# A nanobody against a charged helical face of dUTPase

Charged side chains are well served by water, so a binder that covers them must offer something in return. That was the problem posed by this site on a Bacillota dUTPase, an enzyme that hydrolyses dUTP. Its helices and an adjoining loop mix acidic and basic residues with a few nonpolar ones.

Target sequence: MRFTITQLRELQGELDARIFKQHDTDRKRTRIDRCLALSVEIGELANETRCFKYWSVRPASTREVLLEELEDSIHFLLSLGIDLEDQSDFIEGEDDGKHLSETFLDFYSATSTLTFDFTLENYLACFKFVAVLAEKLGFSESDLVEFYLKKNMKNHQRQDTHY

Starting nanobody (VHH): QVQLAETGGGLVQPGGARTLSCAASESISSINVMGWYRQAPGKPRELVAEILKLGATFYGDSLKGRFTISRDNAANTVNLQMNNLAPEDTALYYCNAFDIRNGVSNNYWGQGTQVTVSS

A model of the two together, with the target as the first chain:
């Protein structure tokens, strides 16, 4: 799939600035926390797919829940891309033909590499896994954009409460 | 580095209107967030309104519908239109600019302009 990110990165920058102002912080001071948050969100998506739970017969969570968790990863990736001055118009990825657990472990590996070697190259290799997972989970670009915009609006509303 | 100068304060009758203006020493089109805060005697400083670089606006809860923030890029000012003023709006009003340069935040404040609503 192809995931167009130019407009979303701009919207993320606006949200980030508002959050940083409200909490008296910045990109440099929050980078490691944003990397950790990305790692947490990858795990939350994996948990909702239930792909690694060989001991259970329960199905994956609903499409909407999976999209919401994938969007949480997109949020932090867009935010980190601003630190790297990413100018990419889109991210591309294909179904990797792997078991979903292997895809998640590859995503964790790319996230760890990005965390400890913060370069544009490692960032793009990491963000690719959003497109890979979207393809494997049956999500369209319009699904990803719709859910990002919903979450972005909610995040702005949370800042309106002055907390 | 960014200097902010507020104008438009003064004495106003209840129900009146007033426009505050904030002039900036640098282009406001490049500043991430600009806004107005106010502080009444003995109270903490509170958000009145803010406007983002791309034009989105946000307001303090009690101020919705009475106050409007706007940018004038030609004049290089951020303006606060205040309507239906009441004695509880009496405060020192501050212009604020928040900017992120090279990943580091900078927060700038004006000296403030007093708005007094007579009771």
């Amino acid at each position: 799939m192809r995931f167009t990110i130019t407009q979303l990165r701009e919207l993320q920058g606006e949200l980030d600035a508002r959050i940083f102002k409200q909490h008296d912080t910045d990109r440099k001071r929050t980078r490691i926390d944003r990397c950790l948050a990305l790692s947490v969100e990858i795990g939350e998506l994996a948990n909702e797919t239930r792909c690694f739970k060989y001991w259970s017969v329960r199905p994956a969570s609903t499409r909407e829940v999976l999209l919401e968790e994938l969007e949480d990863s997109i949020h932090f990736l867009l935010s980190l891309g601003i630190d790297l001055e990413d100018q990419s118009d889109f991210i591309e990825g294909e179904d990797d033909g792997k078991h979903l657990s292997e895809t998640f472990l590859d995503f964790y590996s790319a996230t760890s590499t990005l965390t400890f070697d913060f370069t544009l190259e490692n960032y793009l290799a990491c963000f690719k896994f959003v497109a890979v997972l979207a393809e494997k989970l049956g999500f369209s670009e319009s699904d990803l954009v719709e859910f990002y915009l919903k979450k972005n609006m909610k995040n702005h509303q949370r800042q309106d409460t002055h907390y | 580095q960014v200097q902010l100068a507020e104008t438009g304060g003064g004495l106003v009758q209840p129900g009146g209107a007033r426009t505050l203006s904030c002039a900036a020493s640098e282009s406001i089109s490049s500043i991430n967030v600009m806004g107005w805060y106010r502080q009444a005697p003995g109270k903490p400083r509170e958000l009145v309104a803010e406007i983002l670089k791309l034009g989105a606006t946000f307001y303090g809860d009690s101020l919705k519908g009475r106050f409007t923030i706007s940018r004038d890029n030609a004049a290089n000012t951020v303006n606060l239109q205040m309507n239906n003023l009441a004695p509880e709006d009496t405060a020192l009003y501050y212009c604020n600019a928040f900017d992120i340069r090279n990943g580091v935040s900078n927060n700038y404040w004006g000296q403030g302009t007093q708005v007094t609503v007579s009771s």

Residues are numbered sequentially along each chain, without an antibody numbering scheme. All structures and effects described here come from a structural model and, though plausible, have not been checked by experiment.

At the start, the binder's CDR1 lay against target A17 and K21, and CDR2 faced E14, R18, K21 and H156. CDR3 ran past target F20 and K21 to the stretch from T25 to K28. Each design was made from, and compared with, the best so far, called the reference. Swaps always refer to binder residues.

## 1. N96D

The swap N96D in CDR3 increased predicted affinity. Binder N96 had formed a hydrogen bond with target K21, and D96 made this a salt bridge. Aspartate is nearly the same shape as asparagine, so it probably added charge attraction without disturbing the fit. This design became the reference.

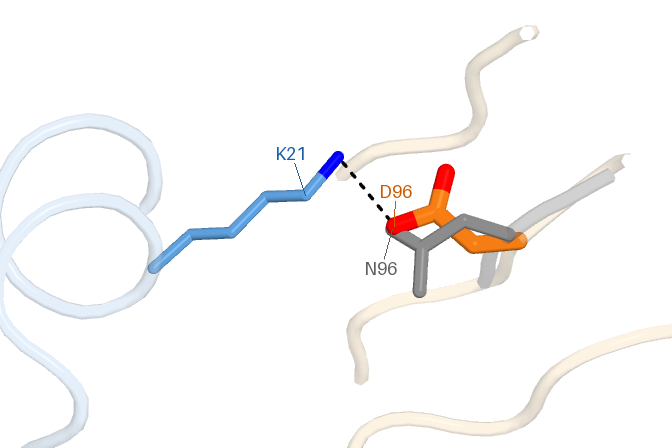
N96D beside target K21, with the old side chain in gray, the new one in orange and target residues in blue. Dashes in these pictures mark polar contacts in a single prediction; only those that persist from model to model count as bonds in the text.

## 2. L52V

With L52V in CDR2, predicted affinity decreased sharply. Binder L52 had rested against target E14. Valine touched both E14 and R18, and binder D61 gained a contact with target T161, so the contacts alone do not explain the loss. The shorter side chain may have filled the space less well. Leucine stayed.

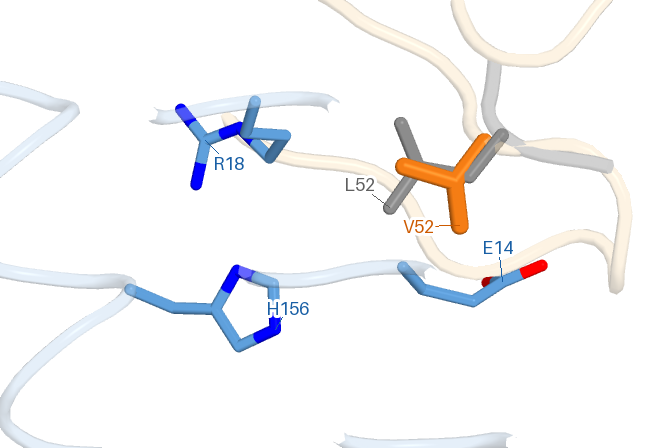
L52V with target E14, R18 and H156.

## 3. F58Q

F58Q, also in CDR2, caused a large decrease in predicted affinity. The binder's phenylalanine had lain against target R18 and H156, both of which have flat groups that suit an aromatic ring. Glutamine hydrogen-bonded to R18 but left H156. Binder E50 also lost its salt bridge with R18, and framework Y37 no longer packed against target K21. The new hydrogen bond was apparently poor compensation, and the swap was dropped.

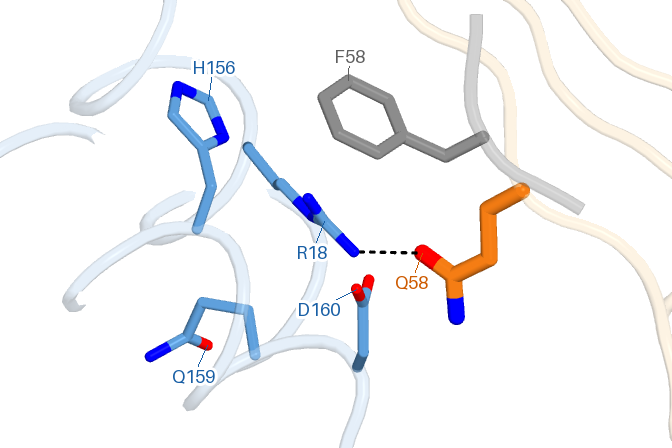
F58Q with target R18, H156, Q159 and D160.

## 4. F58N

Predicted affinity fell steeply with F58N. The model could not place this variant reliably, so no new contacts could be read. Asparagine, like glutamine, replaces a broad nonpolar face with a small polar group, which suggests that target R18 and H156 were better served by the ring. The reference was unchanged.

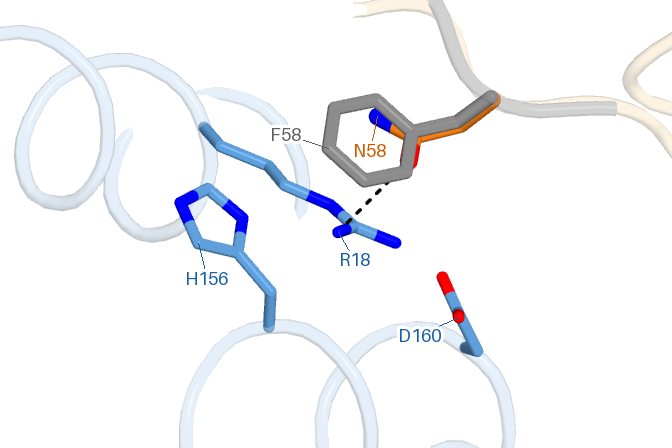
F58N with target R18, H156 and D160.

## 5. R101K and G103L

Together, R101K and G103L in CDR3 increased predicted affinity. Binder position 101 had no lasting contact with the target as either residue. G103 had made backbone-to-backbone hydrogen bonds with target R27 and K28. Leucine kept these and added packing against R27, K28 and D83.

Arginine and lysine have hydrocarbon stems beneath their charged tips, which a nonpolar side chain can cover. That makes L103 a plausible source of the gain, but neither swap was tested alone. Both joined D96 in the new reference.

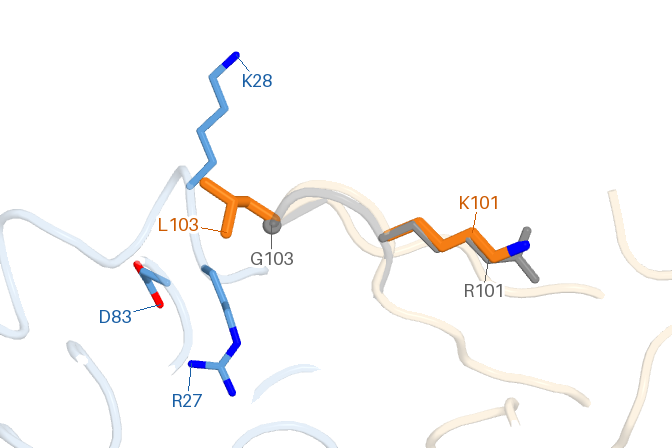
G103L and R101K with target R27, K28 and D83.

## 6. F58S and I100Y

The pair F58S and I100Y decreased predicted affinity greatly. The binder adopted a different pose, in which S58 had no consistent target contact. In CDR3, I100 had covered target A17 and F20. Y100 instead lay against D83, L84 and F118, hydrogen-bonding through its own backbone to R31 and also to the backbone of D83.

These new contacts belonged to a different arrangement, so they were no simple addition to the old interface. Given the earlier results at position 58, losing the ring could have been enough, and the effect of tyrosine remained unknown. Neither swap was kept.

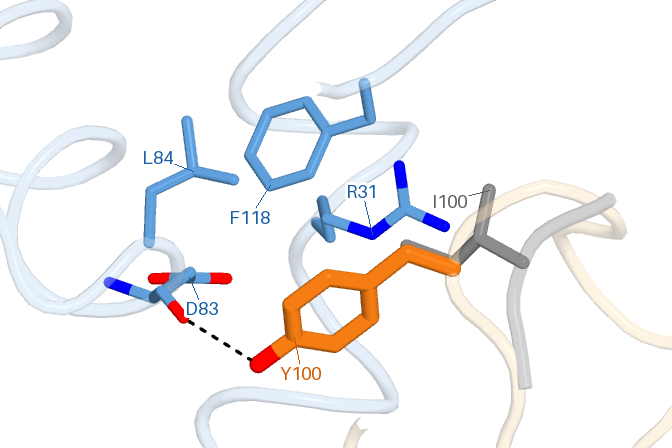
I100Y with target R31, D83, L84 and F118, with the old binder laid onto the new pose.

## 7. K53R

K53R in CDR2 left predicted affinity essentially unchanged. In the reference, the backbone of binder K53 hydrogen-bonded to target E14. Arginine retained that bond and added a salt bridge to the same residue. An ion pair can gain little once the costs of shedding water and ordering a long side chain are paid, which may have been the case here. Lysine was retained.

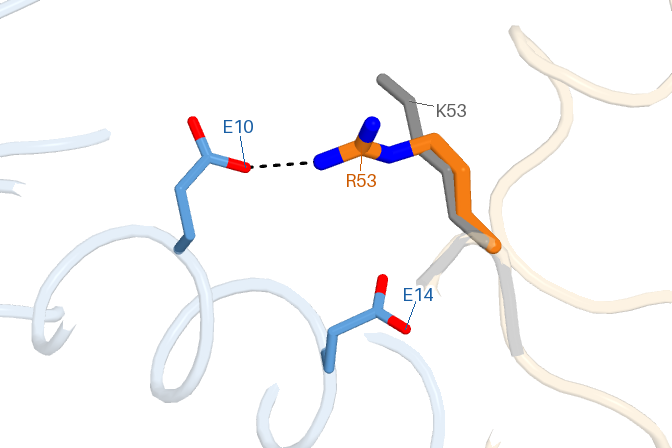
K53R with target E10 and E14.

## 8. L54I

A large decrease in predicted affinity followed L54I in CDR2. Binder L54 had packed against target E10 and E14, with a backbone hydrogen bond to E14. Isoleucine kept only the packing on E14. The two residues are isomers, but isoleucine branches next to the backbone, which may have altered both its reach and the loop's shape. The swap was set aside.

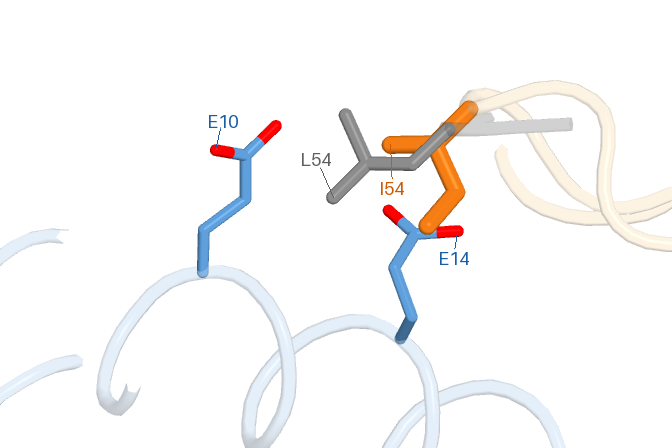
L54I with target E10 and E14.

## 9. S105T

S105T in CDR3 lowered predicted affinity substantially. Binder S105 had hydrogen-bonded to the backbone of target T25 and nestled against D26. The threonine variant gave no dependable pose. Threonine keeps the hydroxyl but adds a methyl group, so one inference is that there was little spare room against the target's loop. Serine remained.

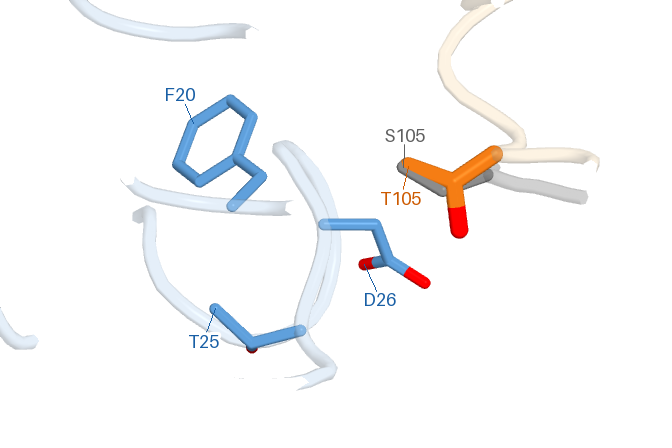
S105T with target F20, T25 and D26.

## 10. V33D

When V33D was made in CDR1, predicted affinity dropped sharply. Binder V33 had sat against target A17 and K21, and with aspartate the binding position became uncertain. An acid near a lysine can look attractive, but K21 already had binder E50 and D96 as partners. Aspartate probably spoiled a nonpolar contact and crowded like charges together. It was not adopted.

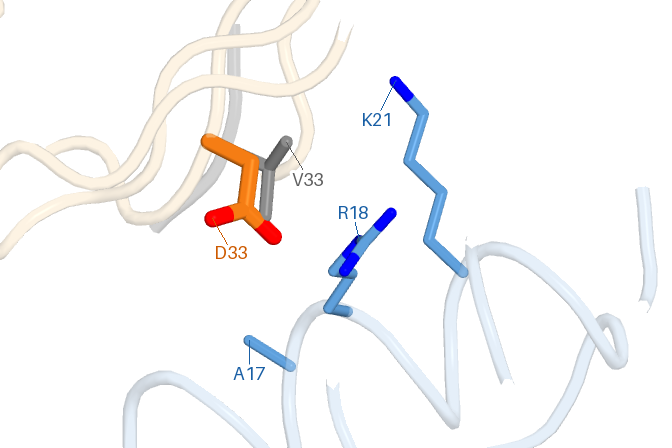
V33D with target A17, R18 and K21, with the variant laid onto the earlier design's pose.

## 11. L52N

L52N brought a steep decrease in predicted affinity. The model settled on no convincing complex, leaving it unclear what replaced the packing of binder L52 against target E14. Asparagine is close to leucine in size but polar, whereas valine was nonpolar but shorter. Both results suggest that this position needed leucine's reach and its hydrocarbon character. The reference stood.

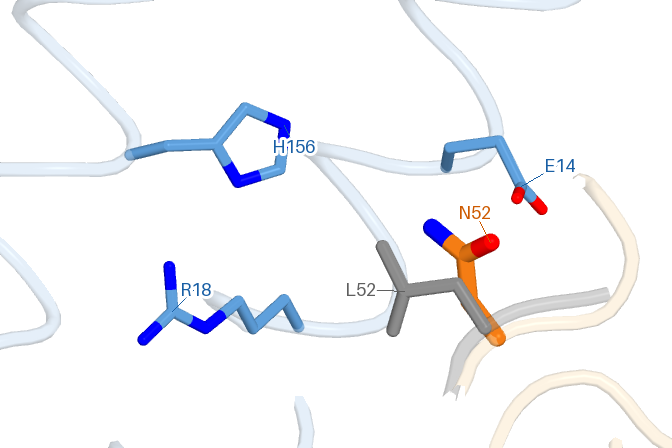
L52N with target E14, R18 and H156, with the variant laid onto the earlier design's pose.

## 12. L54H

Predicted affinity decreased greatly with L54H. Histidine preserved the leucine's packing against target E10 and E14 and its backbone bond to E14, and it added a hydrogen bond to E10. Binder K53, however, lost its backbone bond to E14. These changes do not readily explain so large a decrease. Taken with L54I, the result suggests a preference for leucine's particular shape, and leucine was kept.

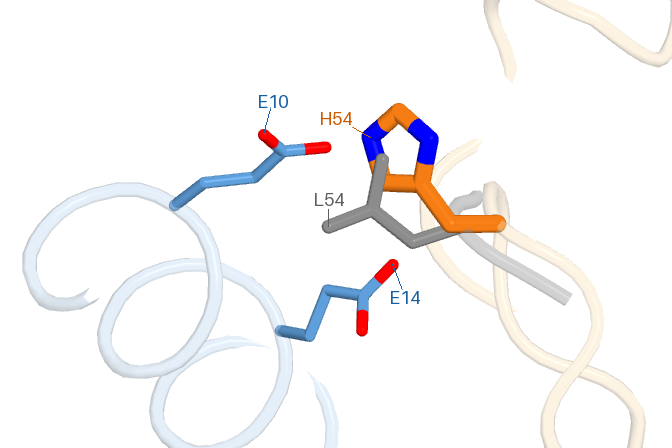
L54H with target E10 and E14.

## 13. F98D

The CDR3 swap F98D decreased predicted affinity by a wide margin. Binder F98 had packed against target F20 and K21, and the aspartate variant could not be positioned with confidence. A small, charged group is a poor partner for an aromatic ring or a lysine's stem, so the loss of nonpolar packing was a likely cause. The swap was discarded.

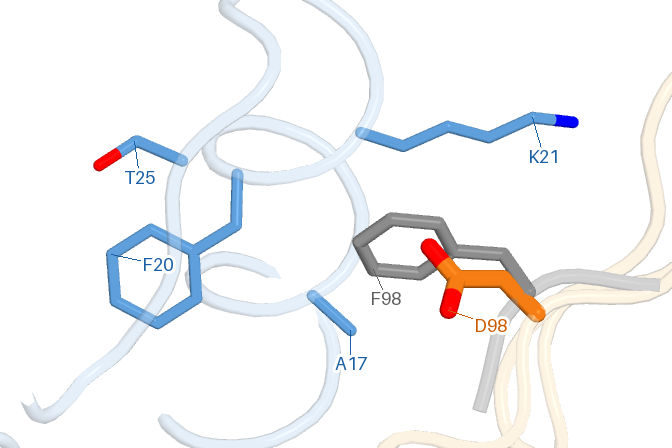
F98D with target A17, F20, K21 and T25, with the variant laid onto the earlier design's pose.

## 14. D99R

D99R in CDR3 raised predicted affinity. Neither residue made a persistent contact with the target, and the only change noted elsewhere was the loss of binder K53's backbone bond to target E14. The contacts therefore do not account for the gain. Reversing the charge might have affected the loop's conformation or longer-range electrostatics. This design became the reference.

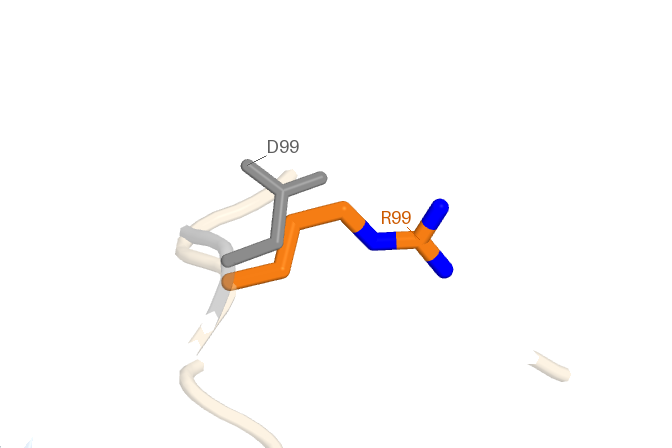
D99R, with no target residue close enough to be drawn.

## 15. F98Y and S105Q

Combining F98Y with S105Q produced a large decrease in predicted affinity. In the reference, binder F98 lay against target F20 and K21, while S105 hydrogen-bonded with T25 and D26. No trustworthy pose emerged for the variant. Tyrosine adds a polar hydroxyl to the ring and glutamine is much longer than serine, so either could have upset the fit. Both were left behind.

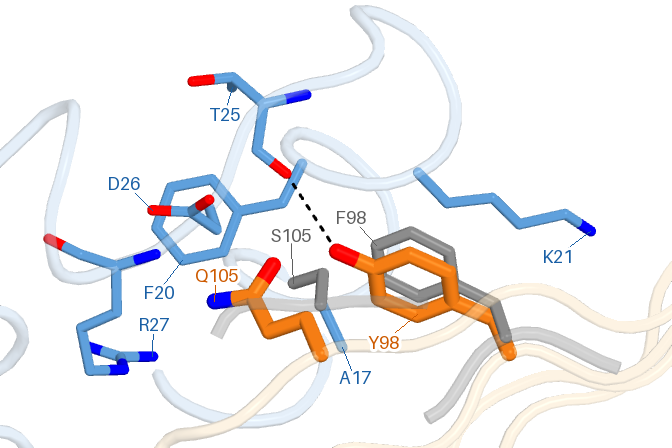
F98Y and S105Q with target A17, F20, K21, T25, D26 and R27.

## 16. N32D and S105Q

With N32D in CDR1 and S105Q in CDR3, predicted affinity decreased sharply. Binder D32 touched target A17, as asparagine had. Q105 still bonded to the backbone of target T25 and packed against D26, but lacked serine's backbone hydrogen bond to D26.

Elsewhere, binder L54 gained contact with target E10, but E50 lost its salt bridge with K21, and L103 lost both its backbone bond and its packing with R27. A larger residue at 105 may have displaced the neighbouring part of CDR3, although N32D could also have contributed. Neither swap was carried forward.

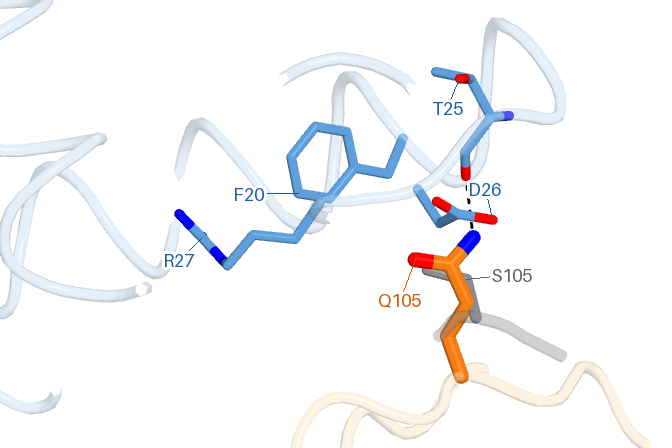
S105Q with target F20, T25, D26 and R27.

## The best design

Design 14 was the best overall, carrying N96D, D99R, R101K and G103L. Its predicted affinity was far higher than that of the starting nanobody, and its interface was modelled with confidence.

Final sequence: QVQLAETGGGLVQPGGARTLSCAASESISSINVMGWYRQAPGKPRELVAEILKLGATFYGDSLKGRFTISRDNAANTVNLQMNNLAPEDTALYYCDAFRIKNLVSNNYWGQGTQVTVSS

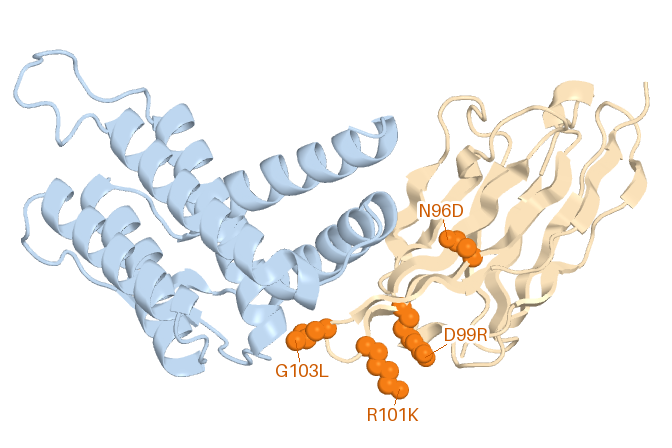
The final complex, with the target in pale blue, the binder in pale orange and side chains that differ from the start as orange spheres.

## What this target wants from a binder

The predictions favor surrounding target K21 with two kinds of chemistry. Acidic binder residues E50 and D96 paired with its charge, framework Y37 supplied a hydrogen bond and packing, and nonpolar V33 and F98 lay against it. V33, F98 and I100 also covered the target's A17 and F20 patch.

In CDR2, the predictions favor leucines at 52 and 54 against target E14, and phenylalanine at 58 against R18 and H156. In CDR3, they favor a small serine at 105 beside target T25 and D26, and backbone pairing from position 103 to R27 and K28. Leucine at 103 added packing, though it was tested only alongside K101. Arginine at 99 was favored without any steady target contact.

The predictions argue against acids at binder positions 33 and 98, polar replacements at 52, 54 and 58, and larger residues at 105. Even valine at 52 and isoleucine at 54 fared poorly. Charged as this site is, an extra polar contact did not reliably raise predicted affinity, and preserving the shape of the nonpolar packing appeared to be the safer course.